The target was Enhancer of rudimentary homolog, from Parachela.

Target sequence: MAHTILLLQTTANPASRTYCDYETEDECLEGICRIFELNLRKSMPGEGSITYDIRDLYDFIDRLEDISIMVSQEPKGSPLYLPRGKQFIKEAIYELLLRVRNKQ

Starting nanobody, numbered sequentially along the chain: EVKLVESGGGLVQPGGSLRLSCAASGSVGIILNMGWYRQTPGKQRDLVADIRIFGSPNYGDSVKGRFTISRDNTKNTVYLQMNSLKPEDTAVYYCYGSFLDGSRYWGQGTQVTVSS

Structure prediction before any mutation:
């Protein structure tokens, strides 16, 4: 279980910088999906369920001014964190979605 | 191809409860969102509740506090627990699902009737 810090800048405006921390990498990746879904809700003011495909999620990540996650490498004793960028995040989210399906 | 099958509808007295189920079968991929819409004669389908793969449940205003949606990923099934039912809840309830590949499916509907 790896403590993970999300660093996010949604637009070129520095005031859009934010961070969140999560107990695990998976929780952080789920959080990114929730941020995307909130963004999608705002752009679709009609009623009804949010729908999207994986390309919509990847496009959202690509449009962000910046995003990275800092993943703890040593849950005991060492404060070492590895930074991960857009490509890693996209692949990790896809793998997380596959794991949810395969829990059957 | 995916098929959504509803069950659990029926006739119930005001104040009663029903539990609806909807199971996805066939070439089921990754289900992003599942939920329920309802339709009364002469009106459009209204969202009752949905639940996203990583998000919180979402409810229509008229059912908040009375209905609870839940999801069992091991069975590709969504449930709607309907408590404190009112005559106004009488409708055909349709299961709805959306998938990671962009596909969307509707069930055939199940009748819920709340009547004295």
């Amino acid at each position: 279980m790896a403590h993970t810090i999300l660093l996010l800048q949604t637009t070129a405006n520095p005031a859009s910088r934010t961070y969140c921390d999560y107990e695990t990498e998976d929780e952080c990746l789920e959080g990114i999906c929730r941020i995307f879904e909130l963004n999608l809700r705002k752009s679709m003011p009609g009623e009804g369920s949010i729908t999207y495909d994986i390309r919509d999620l990847y496009d959202f990540i690509d449009r962000l001014e910046d995003i990275s996650i800092m993943v703890s490498q040593e849950p005991k004793g060492s404060p070492l964190y590895l930074p991960r960028g857009k490509q890693f995040i996209k692949e990790a989210i896809y793998e997380l979605l596959l794991r949810v399906r395969n829990k059957q | 191809e995916v098929k959504l099958v509803e069950s659990g509808g029926g006739l119930v007295q005001p104040g009663g409860s029903l539990r609806l189920s909807c199971a996805a079968s066939g070439s089921v991929g990754i289900i992003l969102n599942m939920g329920w819409y309802r339709q009364t004669p002469g009106k459009q389908r209204d969202l009752v509740a949905d639940i996203r793969i990583f998000g919180s449940p979402n409810y229509g205003d008229s059912v908040k506090g009375r209905f609870t949606i839940s999801r069992d990923n091991t069975k590709n099934t969504v449930y709607l627990q309907m408590n404190s039912l009112k005559p106004e809840d009488t409708a055909v309830y349709y299961c709805y699902g959306s998938f990671l590949d962009g596909s969307r499916y509707w069930g055939q509907g199940t009748q819920v009737t709340v009547s004295s």

Every structure and outcome described here came from a model's prediction, and none from an experiment.

The first step was G55R+S98G. The binder's G55, in CDR2, had no steady contact with the target, while its S98, in CDR3, lay against target T51. The variant was predicted to fall far short of the starting nanobody, which remained the working design. The model could not place it on the target with confidence. One edit added bulk and charge and the other removed a small contact, but neither change clearly explained so large a loss.

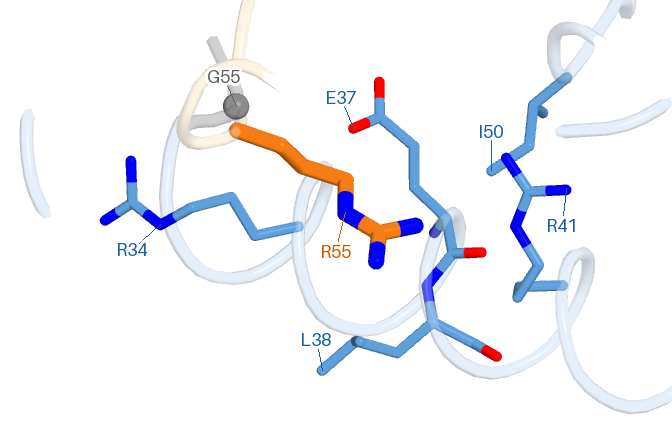
G55R laid onto the earlier design's pose near target R34, E37 and R41, with the old side chain gray, the new one orange and target residues blue. Throughout, dashed lines are the polar contacts of just the one model drawn; the text goes by what most predictions agree on, which may be fewer bonds.

S56D+S98G again removed the serine beside target T51, this time while placing an acid at a CDR2 position with no lasting contact. Following these edits, the binder was predicted to bind more strongly, and it became the working design. Its new D56 rested against target R34 and formed a salt bridge with it, despite lying near the like charge of target E37. Binder G98 made no steady contact, and binder Y96 lost its packing with target T51. The charge pair was the likeliest source of the gain, though the edits were not separated.

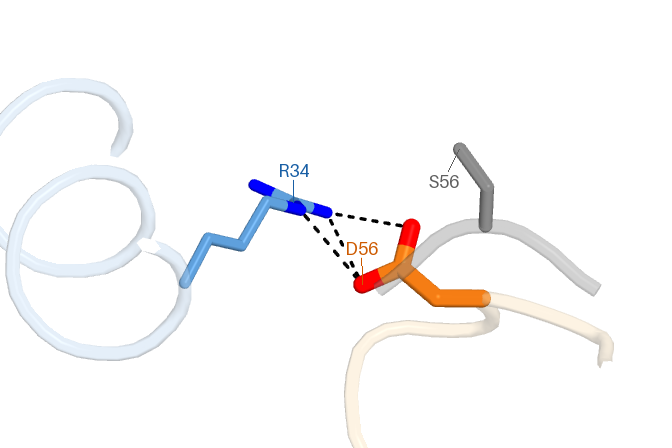
S56D beside target R34.

In I30V+N58D, the binder's I30 in CDR1 had packed against target L97 and L98, and its N58 in CDR2 had only grazed target R41 and G48. Benchmarked against the working design, the variant ranked lower for predicted binding and was dropped. The shorter valine touched target L97 and R101 but no longer L98. Binder D58 formed a salt bridge with target R41, and binder F54 and N73 picked up contacts. However, the bridge from binder D56 to target R34 disappeared, as did the hydrogen bond from binder D50 to target S49. The new interactions apparently did not repay those they displaced.

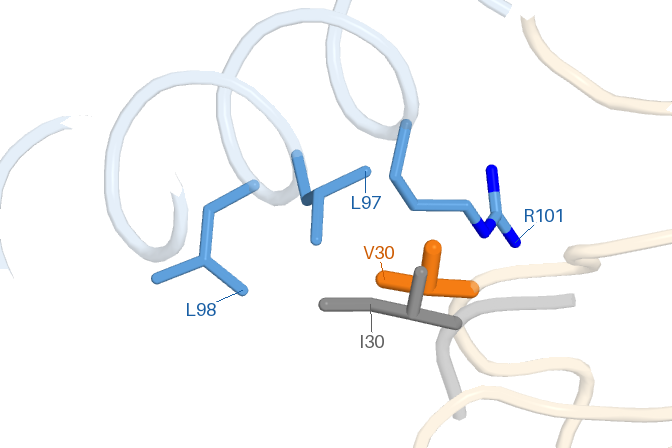
I30V with target L97, L98 and R101.

I53L+D56R changed two CDR2 residues: I53, which sat against target L97 and V100, and D56, the partner of target R34. It yielded a binder expected to grip the target far less firmly than the working design, and was set aside. No reliable binding mode emerged. Reversing the charge would have set arginine against arginine, and leucine, which branches farther from the backbone than isoleucine, may have fitted the helical surface less well.

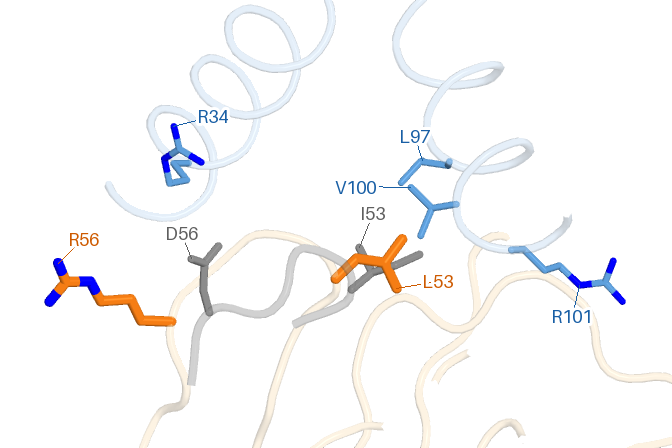
I53L+D56R with target R34, L97, V100 and R101.

Next came F54H+N58E. The binder's F54 ring in CDR2 lay among target E30, C33, L96, L97 and V100, whereas its N58 only brushed target R41 and G48. Much weaker binding was computed, with no dependable pose, and the working design stood. Histidine is smaller and more polar than phenylalanine and plausibly suited this largely hydrophobic site poorly, although the added glutamate could also have contributed.

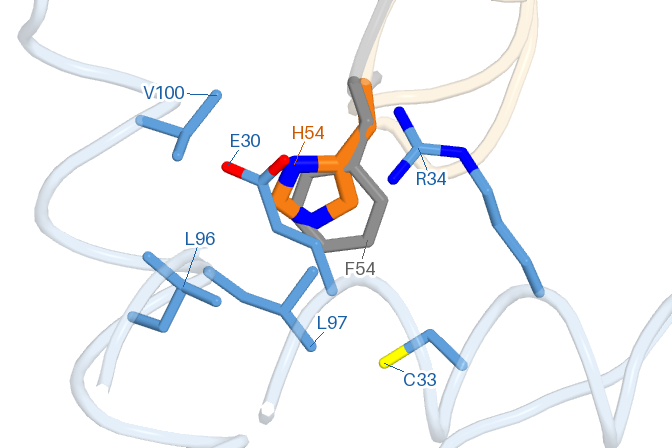
F54H laid onto the earlier design's pose among target E30, C33, L96, L97 and V100.

I30N+G102L replaced the CDR1 isoleucine on target L97 and L98, along with a CDR3 glycine at the fringe of target Y52 and D53. By the model's estimate, the variant bound far less strongly, and it was not kept. Its position on the target was uncertain. A polar amide would be a poor partner for leucines, and a bulky residue in place of glycine might have crowded or reshaped CDR3.

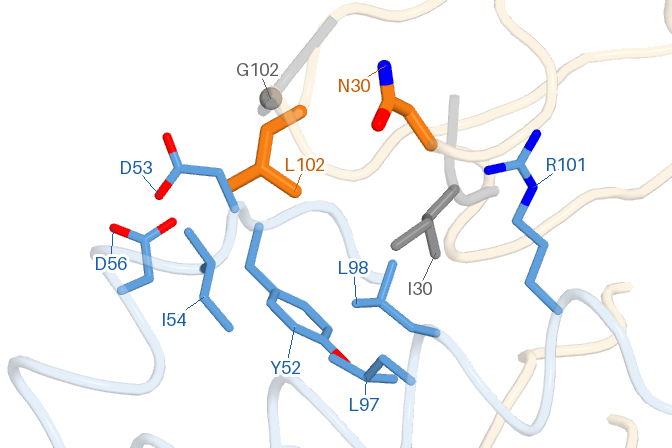
I30N+G102L laid onto the earlier design's pose near target Y52, D53, L97 and L98.

D50V+R104S altered residues facing the same target loop. The binder's D50 in CDR2 had touched and hydrogen-bonded to target S49, and its R104 in CDR3 had leaned on target T51. The pair was predicted to underperform the working design by a wide margin and was discarded. No convincing complex was found. Valine's side chain cannot hydrogen-bond and serine has little of arginine's reach, so both holds on the loop may have slipped.

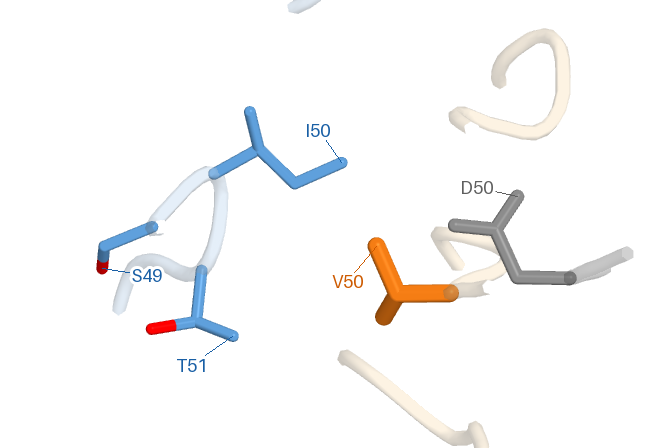
D50V with target S49, I50 and T51.

With N33Y+F54M, the binder exchanged a CDR1 asparagine, then scarcely touching target S49 and I50, and the phenylalanine nestled between the target's helices. Its modelled binding was far weaker afterward, so neither edit was retained. The model settled on no trustworthy arrangement. Methionine is hydrophobic but lacks a broad, rigid face, and tyrosine may have been too large for the space beside the loop.

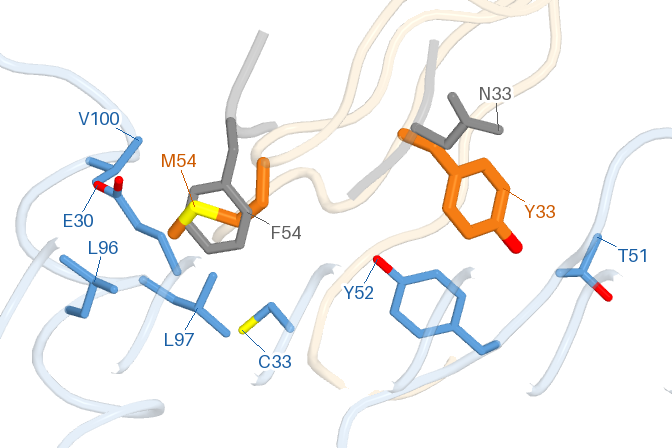
N33Y+F54M with target E30, C33, T51, Y52, L96, L97 and V100.

N58V+L100I combined the peripheral N58 with a closely engaged CDR3 residue. The binder's L100 packed against target I54, Y94 and L97, and its backbone hydrogen-bonded to that of target I54. The variant ranked far below the working design for predicted binding and was left behind. It could not be placed reliably. Isoleucine's branch next to the backbone might have disturbed both the packing and the hydrogen bond, though the valine's share was unknown.

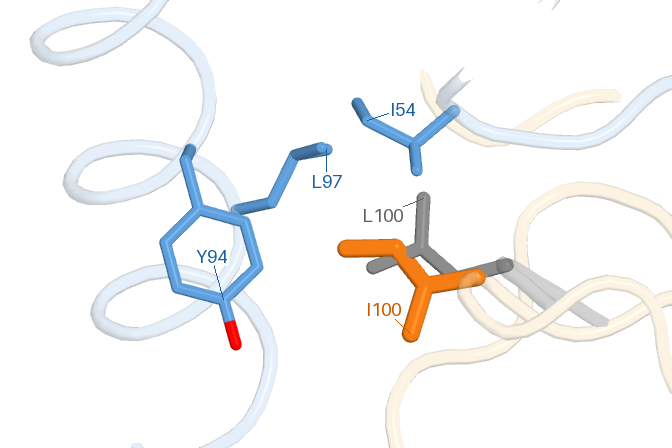
L100I with target I54, Y94 and L97.

G55R+P57T changed the CDR2 residues on either side of the binder's D56, neither of which had steady contact with the target. The resulting binder was predicted to grip more firmly and became the working design. Its R55 hydrogen-bonded to the backbone of target Q104, while its T57 found no lasting partner. The backbone of binder F99 gained a hydrogen bond to target T51. Binder D56 was no longer close to target E37, and binder D50 lost its packing, though not its hydrogen bond, with target S49.

G55R had also been part of the first step, so its effect evidently depended on its surroundings. The neighboring aspartate, or the removal of a rigid proline, may have let the arginine reach the target's C-terminus.

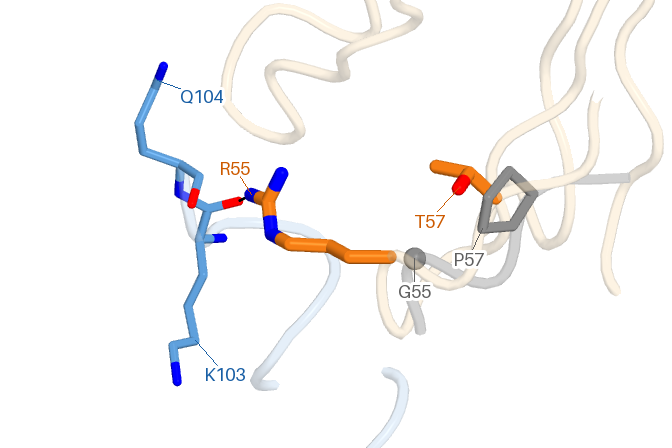
G55R+P57T with target K103 and Q104.

Both edits in Y96R+D101F fell in CDR3, where the binder's Y96 rested on target S49 and its D101 skirted target Y52 and D53. The computation gave much weaker binding and no credible pose, and the working design was unchanged. Trading a flat ring for a flexible, charged chain may have removed support for the target's loop. The slight contacts of the aspartate said little about its role.

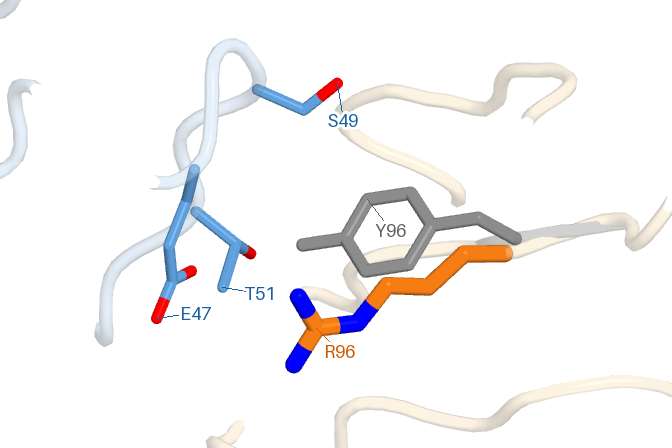
Y96R laid onto the earlier design's pose near target E47, S49 and T51.

R52I+F54L returned to CDR2. The binder's R52 formed a salt bridge with target E37 while lying near the like-charged R34, and its F54 still occupied the site around target C33 and L96. The variant was expected to bind far less strongly and was not carried forward. Its placement was unresolved. Isoleucine could not keep the salt bridge, and leucine probably filled less of the ring's site, so either edit could have been responsible.

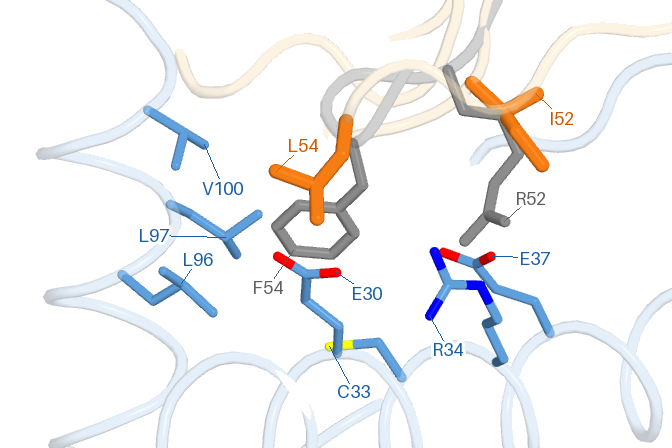
R52I+F54L laid onto the earlier design's pose with target E30, C33, R34, E37, L96 and L97.

L32E+L100V replaced two binder leucines, one in CDR1 against target Y52 and the other in CDR3 against target I54, Y94 and L97. In the prediction it trailed the working design badly, and it was dropped. No well-defined complex resulted. Valine shares isoleucine's early branch and has less reach than leucine, while glutamate may have brought an unwelcome charge to a loop bearing target D53.

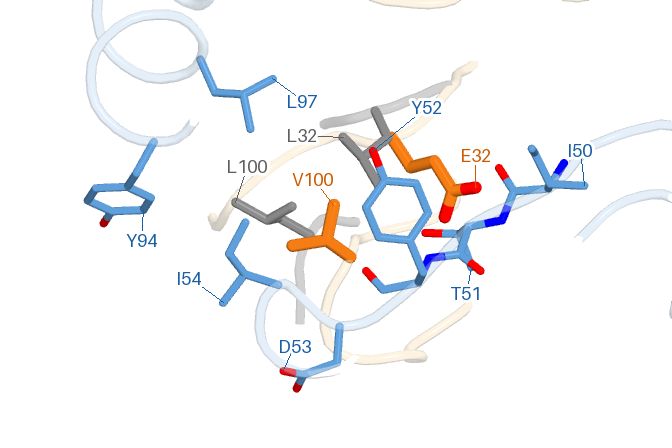
L32E+L100V laid onto the earlier design's pose near target Y52, D53, I54, Y94 and L97.

D50T+L100P acted on the binder's hydrogen bond to target S49 and on the leucine whose backbone paired with target I54. Following these edits, predicted binding was much weaker, and both were discarded. The pose was again uncertain. Proline has no backbone NH and constrains the chain, which could have upset the pairing. Threonine can hydrogen-bond, but lacks aspartate's charge and geometry.

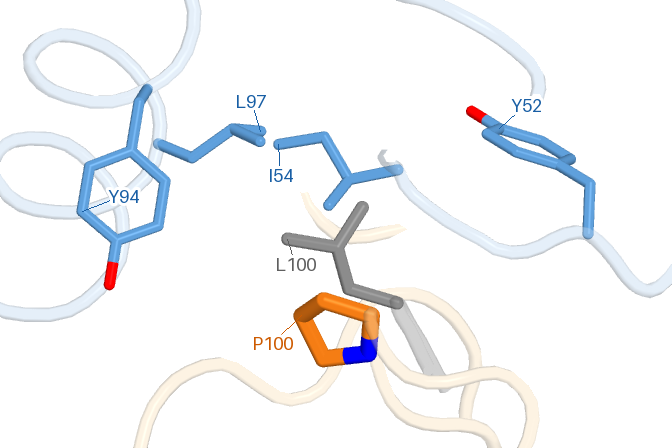
L100P with target Y52, I54, Y94 and L97.

L32N changed only the CDR1 leucine that lay against target Y52. Benchmarked against the working design, it ranked higher for predicted binding and took its place. The asparagine still packed against the tyrosine. Elsewhere, the backbone of binder V28 gained a hydrogen bond to target R101, and binder D56 settled against target R34, again near E37. Binder F99 lost its hydrogen bond to target T51, and binder L100 its contact with target Y94. The gain belonged to this edit alone, but the contacts did not clearly explain it. A neutral amide may have suited this partly polar spot better than leucine did.

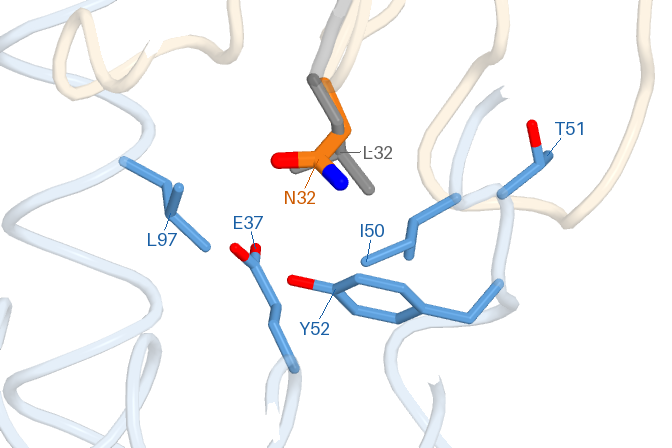
L32N with target E37, I50, T51, Y52 and L97.

D56H+G98S replaced the binder's acid paired with target R34 and restored serine where its glycine just reached target T51. This yielded a binder computed to hold the target far less firmly, and it was not adopted. No pose could be trusted. Losing the salt bridge was a plausible cause, but probably an incomplete one, since the starting nanobody had been modelled on the target with S98 and without that bridge. Histidine's bulk may also have mattered.

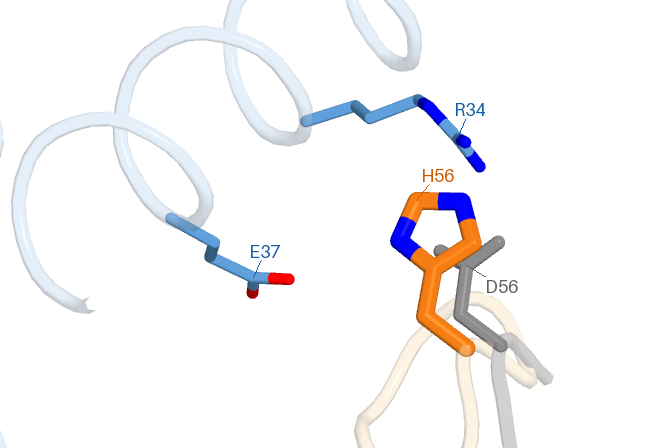
D56H with target R34 and E37.

In N33L+F99L, the CDR1 asparagine had by then been hydrogen-bonded to the backbone of target I50, and the CDR3 phenylalanine had only skimmed target T51 and Y52. Tighter binding was computed, and the variant became the working design. Binder L33 packed against target S49, while binder L99 remained marginal, near target Y52. The binder's R52 now hydrogen-bonded to the backbone of target I50 and packed against E37, and its N32 hydrogen-bonded to target Y52. Hydrogen bonds from binder V28 to target R101 and from binder Y96 to target T51 were lost. Arginine had apparently taken over the old asparagine's role while leucine added packing, though neither edit was tested alone.

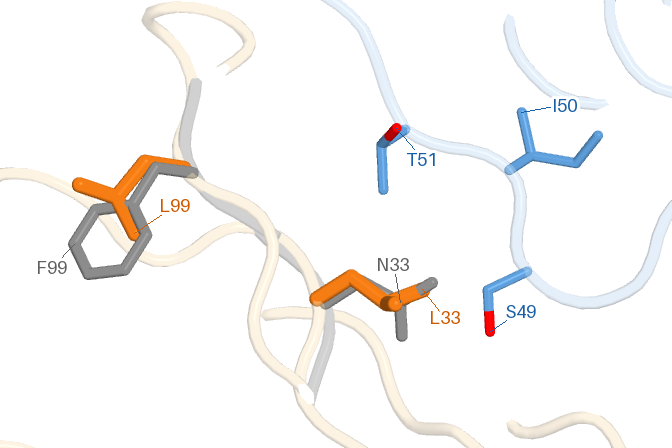
N33L+F99L with target S49, I50 and T51.

D50Q+D101E lengthened two binder aspartates, one hydrogen-bonded to target S49 and the other in faint contact with target D53. The variant was predicted to bind far less strongly, and the working design was kept. The model found no secure placement. Glutamine, longer and uncharged, may have been unable to reproduce the bond to the serine, and glutamate may have carried its charge closer to the target's aspartate.

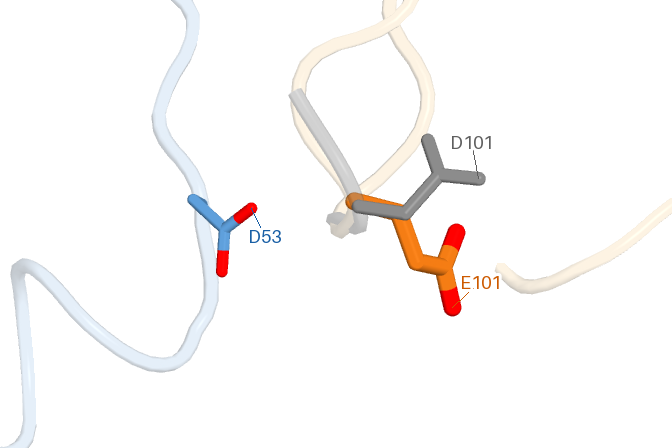
D101E beside target D53.

The best design overall therefore carried L32N+N33L+G55R+S56D+P57T+S98G+F99L. It ranked far above the starting nanobody for predicted binding, and its interface was modelled with confidence.

Final sequence: EVKLVESGGGLVQPGGSLRLSCAASGSVGIINLMGWYRQTPGKQRDLVADIRIFRDTNYGDSVKGRFTISRDNTKNTVYLQMNSLKPEDTAVYYCYGGLLDGSRYWGQGTQVTVSS

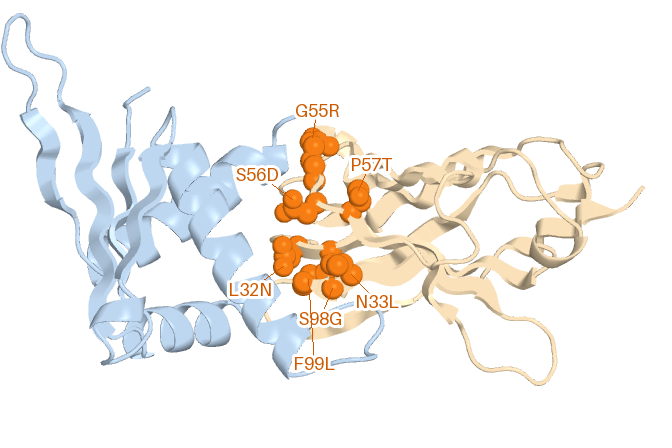
The whole final complex, with the target pale blue, the binder pale orange and side chains that differ from the start as orange spheres.

The predictions favored a binder that covered the target's helical patch, around L96, L97, L98 and V100, with well-fitted hydrophobic side chains. These were isoleucines at binder positions 30 and 53, phenylalanine at 54, and leucine at 100, whose backbone also paired with target I54. Even similar replacements fared poorly, though always alongside a second edit.

Beside that patch, the predictions favored complementary charges, with binder R52 facing target E37 and binder D56 facing target R34. Along the target loop from G48 to Y52, they favored hydrogen bonds from binder N32, D50, R52 and framework Y37, supported by packing from binder L33, Y96, R104 and framework L47. The target's C-terminal end was met by binder R55 and framework residues 72 to 74.

Gains came from editing positions with few or no contacts, while the main anchors stayed intact. The predictions argued against reshaping those anchors or making them polar, replacing binder D50, setting a positive charge against target R34, or adding a salt bridge at the expense of established contacts.